Swaps at the interface of a minibinder against a putative restriction endonuclease

The site on this target poses a mixed chemical problem. Its middle is a greasy patch of isoleucines, valines and a tryptophan, which rewards nonpolar side chains that fill it. Around that patch lie acidic residues, an arginine or two and exposed backbone, which need polar or charged partners. A small binder has to satisfy both with one strand and one helix.

The target is a putative restriction endonuclease from Thermoflexibacter ruber, possibly one domain of it. Everything below, structures and binding outcomes alike, was computed by a structure prediction model; nothing was measured in an assay.

Target sequence: MHYRDEFSVLPQLSLELSGEKIIPDISIFPLMEYNWLFDEVRLTQPPLIVIEILSPKQSIDDLTDKISIYLNSGVKSYWVVIPTFKTIHIIYGNKQTATFLSGKIKDPATGVEIDMDEIFR

Starting binder, 65 residues: MKITVTERDFTDADGNPWVDVELVAEFERDGEPRTAVLTYPVEKNTLTARYGKKFARHALENYAR

Predicted starting complex, target first:
Amino acid sequence: MHYRDEFSVLPQLSLELSGEKIIPDISIFPLMEYNWLFDEVRLTQPPLIVIEILSPKQSIDDLTDKISIYLNSGVKSYWVVIPTFKTIHIIYGNKQTATFLSGKIKDPATGVEIDMDEIFR
Amino acid sequence: MKITVTERDFTDADGNPWVDVELVAEFERDGEPRTAVLTYPVEKNTLTARYGKKFARHALENYAR
């Protein structure tokens, strides 16, 4: 018997978190079986992971100002990706920070693993 | 585990180019075969298009592990 799971990676999803309207570059939600497309469900739960990618038009302060918004709203980890330096900064818990420069890394808050060398290739 | 990526191009009402991205992971959990699917549209030639597929693949790999 086959069982199908879905995991939502939603670019540019408009969210309302603690009364703030915000559009992260990428939001990762835990899966709901087969009914993951209900917009109401996504709007009432914070993402598991939010990923923001620094663009040439932004400052680092634009991203770090969002730390409290995301973490206080229940997001487990906030990933700040800086393409020019090829770094990922994961902010989690009580504003703990883990900074990664290369190789295979693991998000301390969620256990999600990535290979930074593949991300920035 | 096996991950298959499928992309289908489309154009929105304003003429902007997009792609529907689908990632399908086939794996086993507790001795049973399982399938996990991620789908999303994304506008081409954006940072989200470039990095979104890479992050989506890694997220799916972690779920399937």

In the starting model, the binder's strand 3 ran beside the target's D5 to P11, with T35 and V37 sharing backbone hydrogen bonds with D5. Its helix 1 covered the greasy patch: F55 sat among I26, I51, W79, V81, I88 and I119, and Y51 lay against I53, P83 and F120. At the helix's edge, K54, H58 and N62 reached target backbone. Each step below was compared with the reference, meaning the best design so far.

Step 1 joined R34->S on strand 3 with Y51->H on helix 1. In this variant, the predicted bond with the target was weaker than in the reference, which stayed as it was. R34 had only grazed the target's Y3, D5 and E6-side strand edge, while Y51 had covered I53, P83 and F120. The model could not place either new residue reliably. Histidine is smaller and more polar than tyrosine, which may suit that nonpolar surface less, but the pair was not separated.

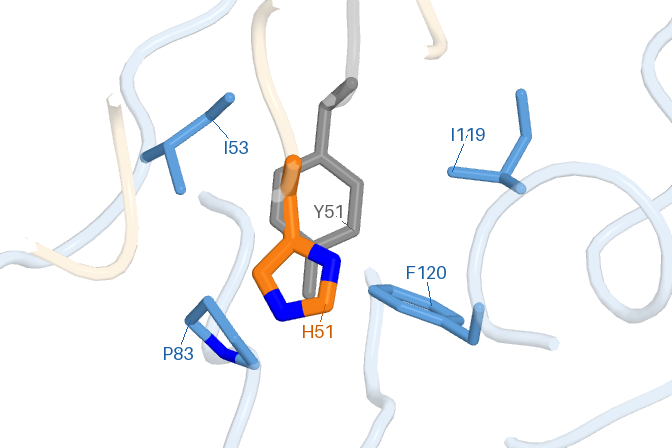
Y51->H in the binder (old side chain gray, new one orange) near I53, P83, I119 and F120 of the target (blue). These views use one predicted model apiece and draw its polar contacts as dashes; some don't hold up in repeat predictions, and the text doesn't count them.

Step 2 was T48->V, at the start of helix 1. In this model, the swap appeared to leave the binder worse at binding the target, so the reference was kept. T48 had made only light contact with the target's P11, Q12 and D25. The variant had no dependable pose. Valine gives up threonine's hydroxyl, a possible cost beside polar Q12 and charged D25.

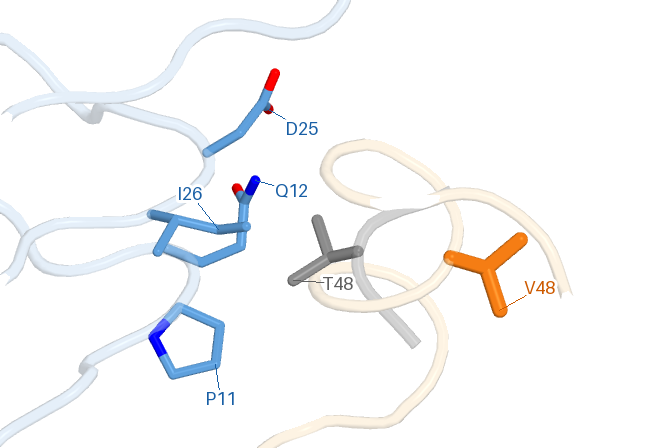
T48->V, laid onto the earlier design's pose, near P11, Q12, D25 and I26 of the target.

Step 3 paired L38->M on strand 3 with G52->A on helix 1. Here's my read: probably a large gain in affinity, by the model's prediction, and this double variant became the reference. L38 had touched the target's F7, S8 and V9; M38 kept only V9. G52 had brushed I26, whereas A52 rested on both P11 and I26. The whole pose shifted, bringing the binder's W18 and the backbone of E43 to Q12, while F55 lost V81 and I88 and N62 lost its bond to E113. Alanine's added methyl may suit the nonpolar P11 and I26, but the two swaps cannot be credited separately.

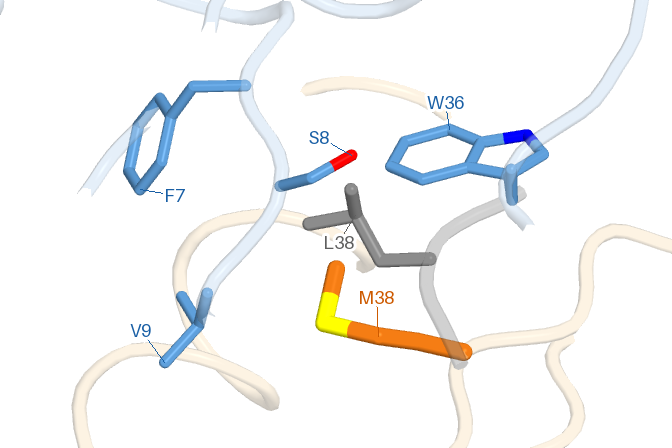
L38->M in the binder near F7, S8, V9 and W36 of the target.

Step 4 was Y40->L on strand 3. Predicted binding after this swap was much worse than that of the reference, which stayed in place. Both side chains lay against the target's P11. Elsewhere, the binder lost E43's backbone bond to Q12, L47's contact with S55 and H58's bond to the backbone of D115, though K54 and Y63 picked up contacts. Leucine has no aromatic ring to set against the proline, which may be part of the cost.

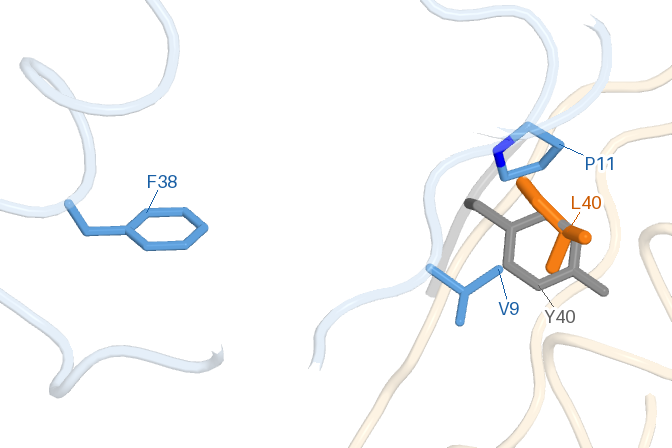
Y40->L in the binder near V9, P11 and F38 of the target.

Step 5 combined V42->Q on strand 3 with F55->L on helix 1. My guess, from the prediction, is that the pair weakens binding by a wide margin; the reference did not change. V42 had touched the target's P11, and F55 had been buried among V9, I26, I51, W79 and I119. Neither replacement was placed with confidence. Leucine is nonpolar but lacks the ring, so it may fill this pocket less well, and glutamine brings polarity to a proline contact. Which swap mattered more is unknown.

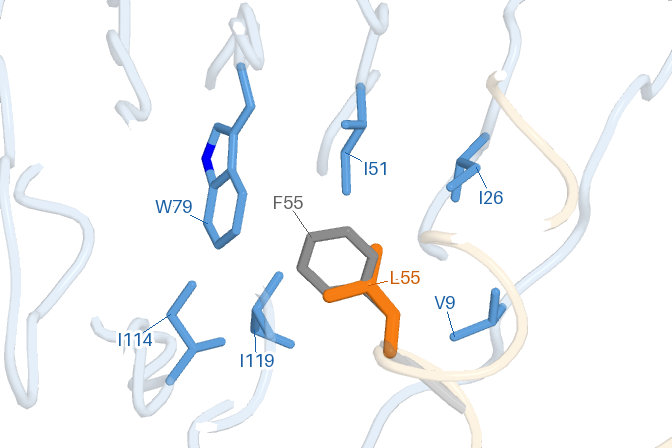
F55->L, laid onto the earlier design's pose, near V9, I26, I51, W79, I114 and I119 of the target.

Step 6 was Y51->F on helix 1, a swap that removes only a hydroxyl. In this variant, the predicted bond with the target was far weaker than in the reference, which was retained. Y51 had lain against the target's I53, P83, I119 and F120, and F51 came with no trustworthy pose. The hydroxyl seems to matter, yet Y51 showed no hydrogen bond to the target, so the contacts do not say why.

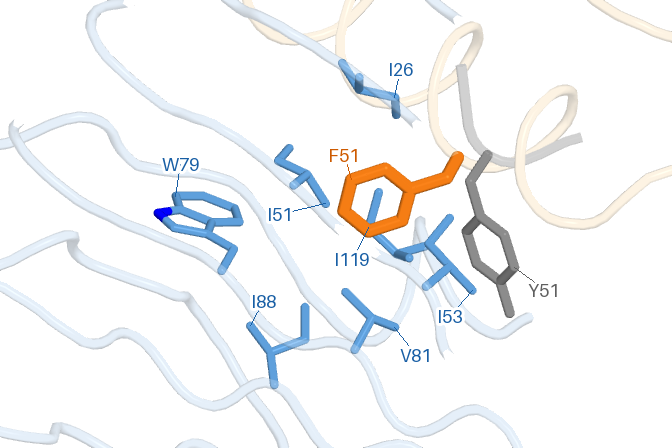
Y51->F in the binder near I26, I51, I53, W79, V81, I88 and I119 of the target.

Step 7 put V42->L on strand 3 together with F55->Y on helix 1. In this model, the pair appeared to leave the binder much worse at binding the target, and the reference stood. The old contacts were again V42 on the target's P11 and F55 among V9, I26, I51, W79 and I119; the new side chains had no settled position. Tyrosine keeps the ring but would add a polar hydroxyl to a greasy pocket, a plausible penalty. V42->L may have contributed too.

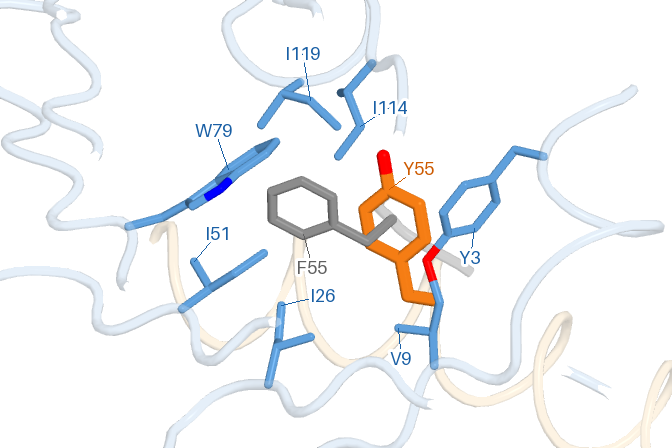
F55->Y in the binder near Y3, V9, I26, I51, W79, I114 and I119 of the target.

Step 8 was K54->L on helix 1. Here's my read: probably a large loss in affinity, as predicted, so the reference was left alone. K54 had touched the target's I119 while its side chain bonded to the backbone of R121. L54 kept I119 but could make no such bond, and H58 also lost its bond to the backbone of D115. The loss of a polar, charged tip is the likeliest reason.

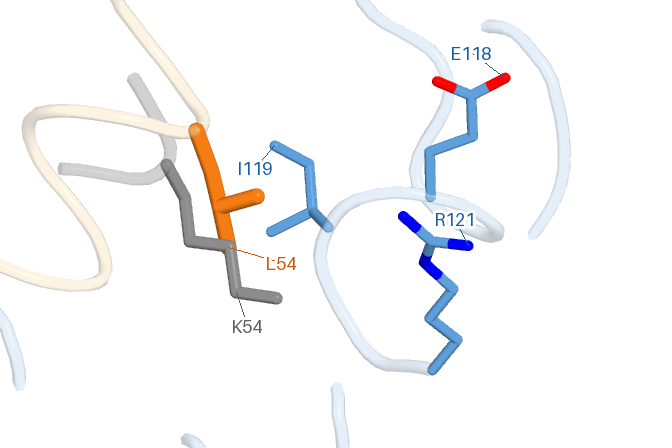
K54->L in the binder near E118, I119 and R121 of the target.

Step 9 joined Y51->G and Y63->N, both on helix 1. Predicted binding after the two swaps was much worse than that of the reference, which carried on unchanged. Y51 had covered the target's I53, P83, I119 and F120, and Y63 had rested on E6 and L31. The variant's pose was not reliable at either position. Glycine has no side chain to cover the nonpolar surface, though the share due to Y63->N remains open.

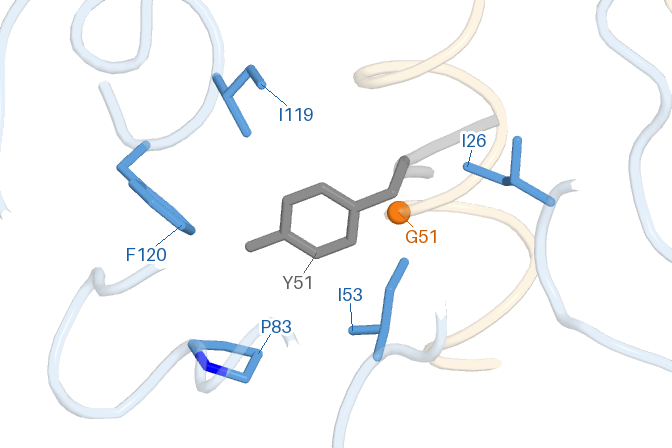
Y51->G in the binder near I26, I53, P83, I119 and F120 of the target.

Step 10 paired V37->M on strand 3 with A52->L on helix 1. My guess is that this weakens binding, as the model predicted, and the reference was kept. Residue 37 had no steady contact before or after. L52 reached more of the target than A52 had, adding Q12 and D25 to P11 and I26. But the pose shifted: W18, V42 and the backbone of E43 lost their contacts, and the binder's R29 came close to the target's R4, where like charges repel. The larger residue 52 may have forced that shift, but V37->M cannot be ruled out.

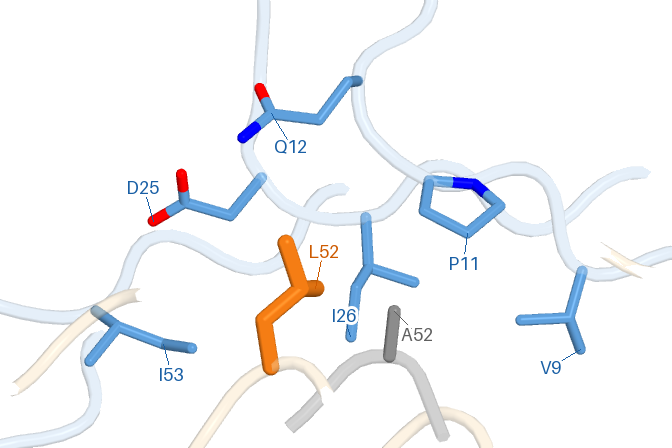
A52->L in the binder near V9, P11, Q12, D25, I26 and I53 of the target.

Step 11 was P41->I on strand 3. In this variant, the predicted bond with the target was weaker than in the reference, which stayed put. Both residues merely grazed the target's P11. The pose moved, so that V37 gained R4 and backbone bonds with D5 and F7, while W18 and E43 lost Q12 and A52 lost P11. With gains and losses on both sides, the contacts do not explain the result.

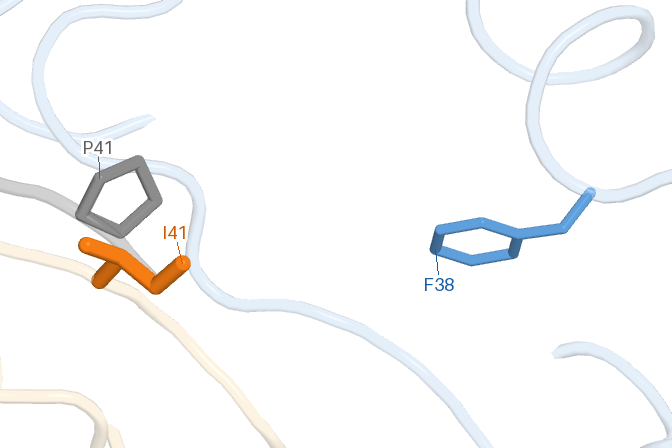
P41->I in the binder near F38 of the target.

Step 12 combined M38->I on strand 3 with T48->V on helix 1, the latter now in a different background. In this model, the pair appeared to leave the binder better at binding the target, and it became the new reference. M38 had touched only the target's V9; I38 met F7 as well. T48 had been hydrogen bonded to D25, while V48 lay against P11 and D25. T35 and V37 regained backbone bonds with D5, at the cost of the W18 and E43 contacts with Q12. Nonpolar side chains suit F7, V9 and P11, but the credit belongs to the pair.

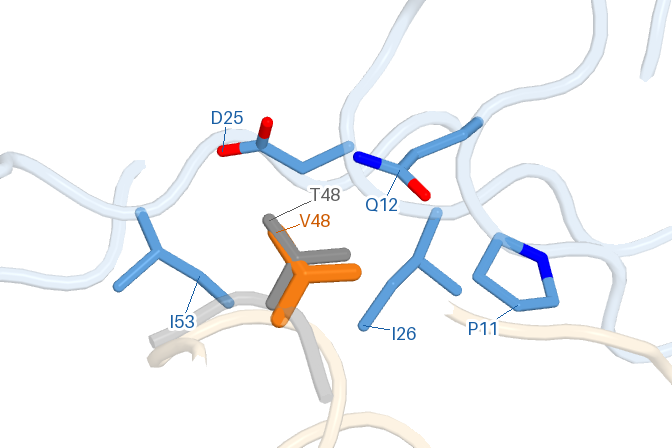
T48->V in the binder near P11, Q12, D25, I26 and I53 of the target.

Step 13 was F55->W on helix 1. Here's my read: probably a large loss in affinity, going by the prediction, and the reference held. F55 had been packed among the target's I51, W79, V81 and I119. No firm placement emerged for W55. Tryptophan is nonpolar and aromatic, so its extra bulk is the more likely problem.

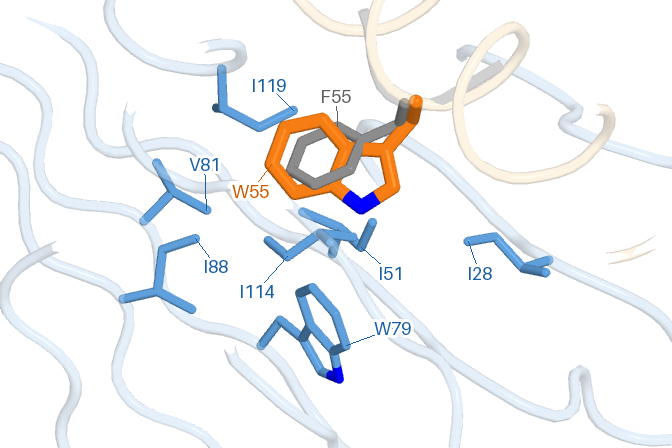
F55->W in the binder near I28, I51, W79, V81, I88, I114 and I119 of the target.

Step 14 put V37->I on strand 3 together with Y51->H on helix 1. Predicted binding after these swaps was much worse than that of the reference, which was not replaced. V37 had touched the target's R4 and shared backbone bonds with D5 and F7; Y51 had its usual place by I53, P83, I119 and F120. Neither new residue had a convincing position. As in step 1, histidine's smaller, more polar ring may fit poorly there, but again it had a companion.

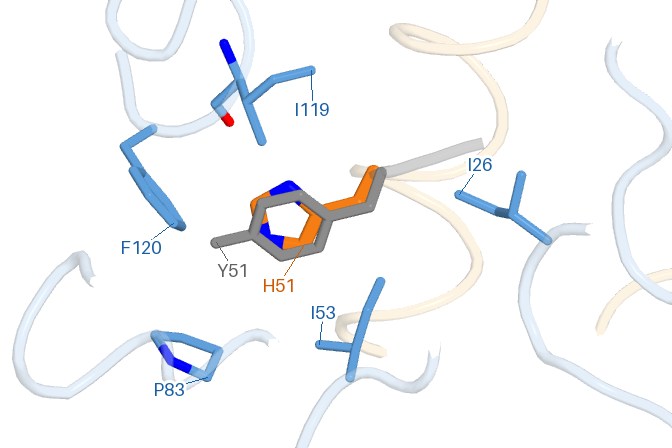
Y51->H in the binder near I26, I53, P83, I119 and F120 of the target.

Step 15 was K54->Y on helix 1. My guess is that it weakens binding, as predicted, and the reference remained. K54's side chain had bonded to the backbone of the target's E118 and touched I119. Y54 touched I114, E118 and I119 and bonded to the backbone of D115 instead. Around it, Y51 lost P83 and F55 lost V81. Tyrosine lacks lysine's positive charge, which may count beside acidic E118.

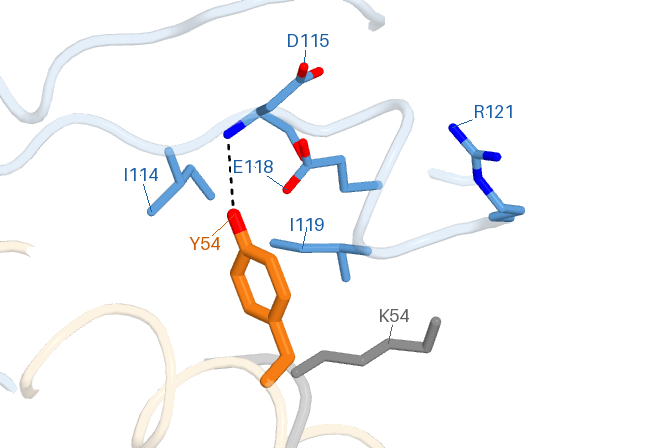
K54->Y in the binder near I114, D115, E118, I119 and R121 of the target.

Step 16 joined Y40->I on strand 3 with V48->Y on helix 1. In this variant, the predicted bond with the target was far weaker than in the reference, which was kept. Y40 had lain on the target's P11, and V48 on P11 and D25. The model gave no firm pose for the replacements. Isoleucine, like leucine in step 4, lacks an aromatic ring for the proline, though the bulk of Y48 could equally be to blame.

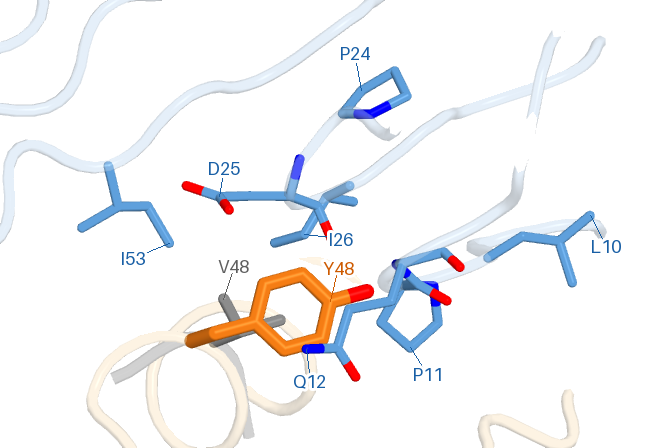
V48->Y, laid onto the earlier design's pose, near L10, P11, Q12, P24, D25, I26 and I53 of the target.

Step 17 was H58->V on helix 1. In this model, the swap appeared to leave the binder much better at binding the target, and it became the reference. H58 had touched the target's I114, E118 and I119, with hydrogen bonds to E118 and to the backbone of D115. V58 made only light contact with V112, E113, I114 and I119, and L47 lost I53. On contacts alone this looks like a loss, so they do not explain the gain.

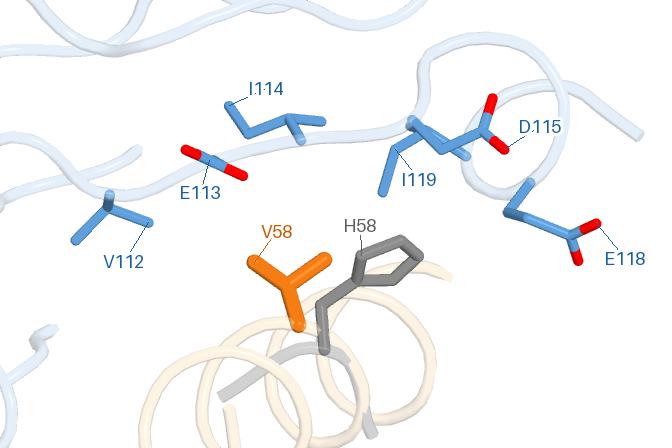
H58->V in the binder near V112, E113, I114, D115, E118 and I119 of the target.

Step 18 combined A52->K and K54->P, both on helix 1. Here's my read: probably a large loss in affinity, as modelled, so the reference stayed. A52 had rested on the target's P11 and I26, and K54 had bonded to the backbone of E118 while touching I119. Neither new side chain could be placed dependably. Proline is known to disrupt helices, and it removes the lysine's charge; A52->K may have added to the harm.

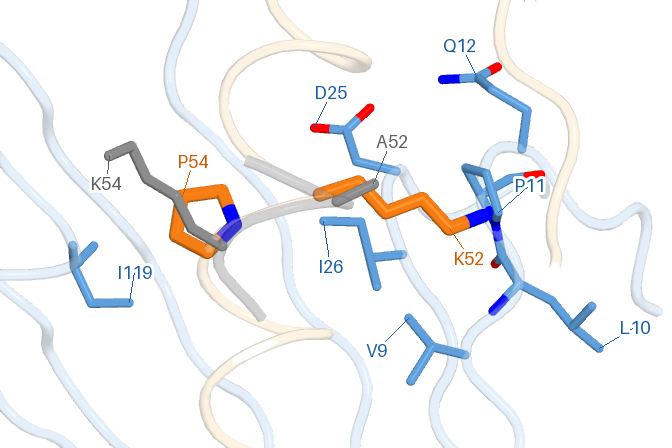
A52->K and K54->P, laid onto the earlier design's pose, near V9, L10, P11, Q12, D25, I26 and I119 of the target.

Step 19 was N62->Y, near the end of helix 1. Predicted binding after this swap was much worse than that of the reference, which was left standing. N62 had touched the target's V112 and bonded to the backbone of E113. Y62 bonded to the backbone of T110 instead and touched G111 and V112, while P33, T35 and L47 gained contacts. Tyrosine's greater size may have cost the E113 bond, but the added contacts make the size of the drop hard to explain.

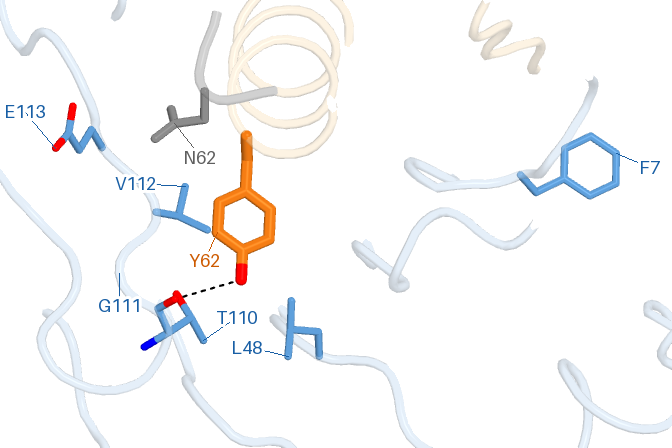
N62->Y in the binder near F7, L48, T110, G111, V112 and E113 of the target.

The best design overall was therefore the one from step 17. It differed from the start by L38->I, T48->V, G52->A and H58->V, and was predicted to bind much better than the start.

Best design: MKITVTERDFTDADGNPWVDVELVAEFERDGEPRTAVITYPVEKNTLVARYAKKFARVALENYAR

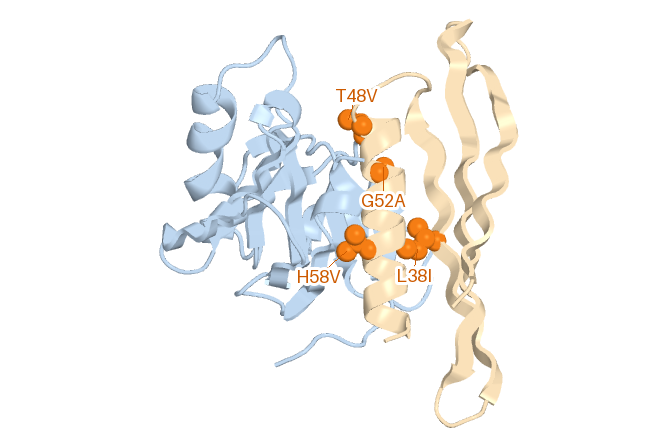
The whole complex, with the target pale blue, the binder pale orange and the side chains that differ from the start shown as orange spheres.

What this target wants, as far as the predictions go, is a snug aromatic core with polar contacts at its rim. They favor phenylalanine at binder position 55, among I51, W79, V81 and I119: tryptophan alone was predicted to be much worse, as were leucine and tyrosine in pairs with changes at V42. They favor tyrosine at 51, by I53, P83, I119 and F120, where even phenylalanine cost a great deal for reasons the contacts do not show. Tyrosine is also favored at 40, against P11; leucine alone failed there, and isoleucine failed in a pair.

At the rim, the predictions favor lysine at 54, reaching the backbone of E118 beside I119, over leucine or tyrosine, and asparagine at 62, bonded to the backbone of E113, over tyrosine. In the best model, R65 also formed a salt bridge with E113, though that position was never varied.

Other lessons are less certain. A small alanine at 52 and a nonpolar residue at 38, facing V9, came with predicted gains, but always alongside another swap. Valine at 48 was predicted to hurt alone in the starting design and to help later with I38, so its value seems to depend on its surroundings. Valine at 58 was a clear predicted gain by itself, a reminder that dropping hydrogen bonds can sometimes pay. The predictions advise against resizing the core aromatics, trimming the lysine's charge, or counting new contacts as proof of a better binder.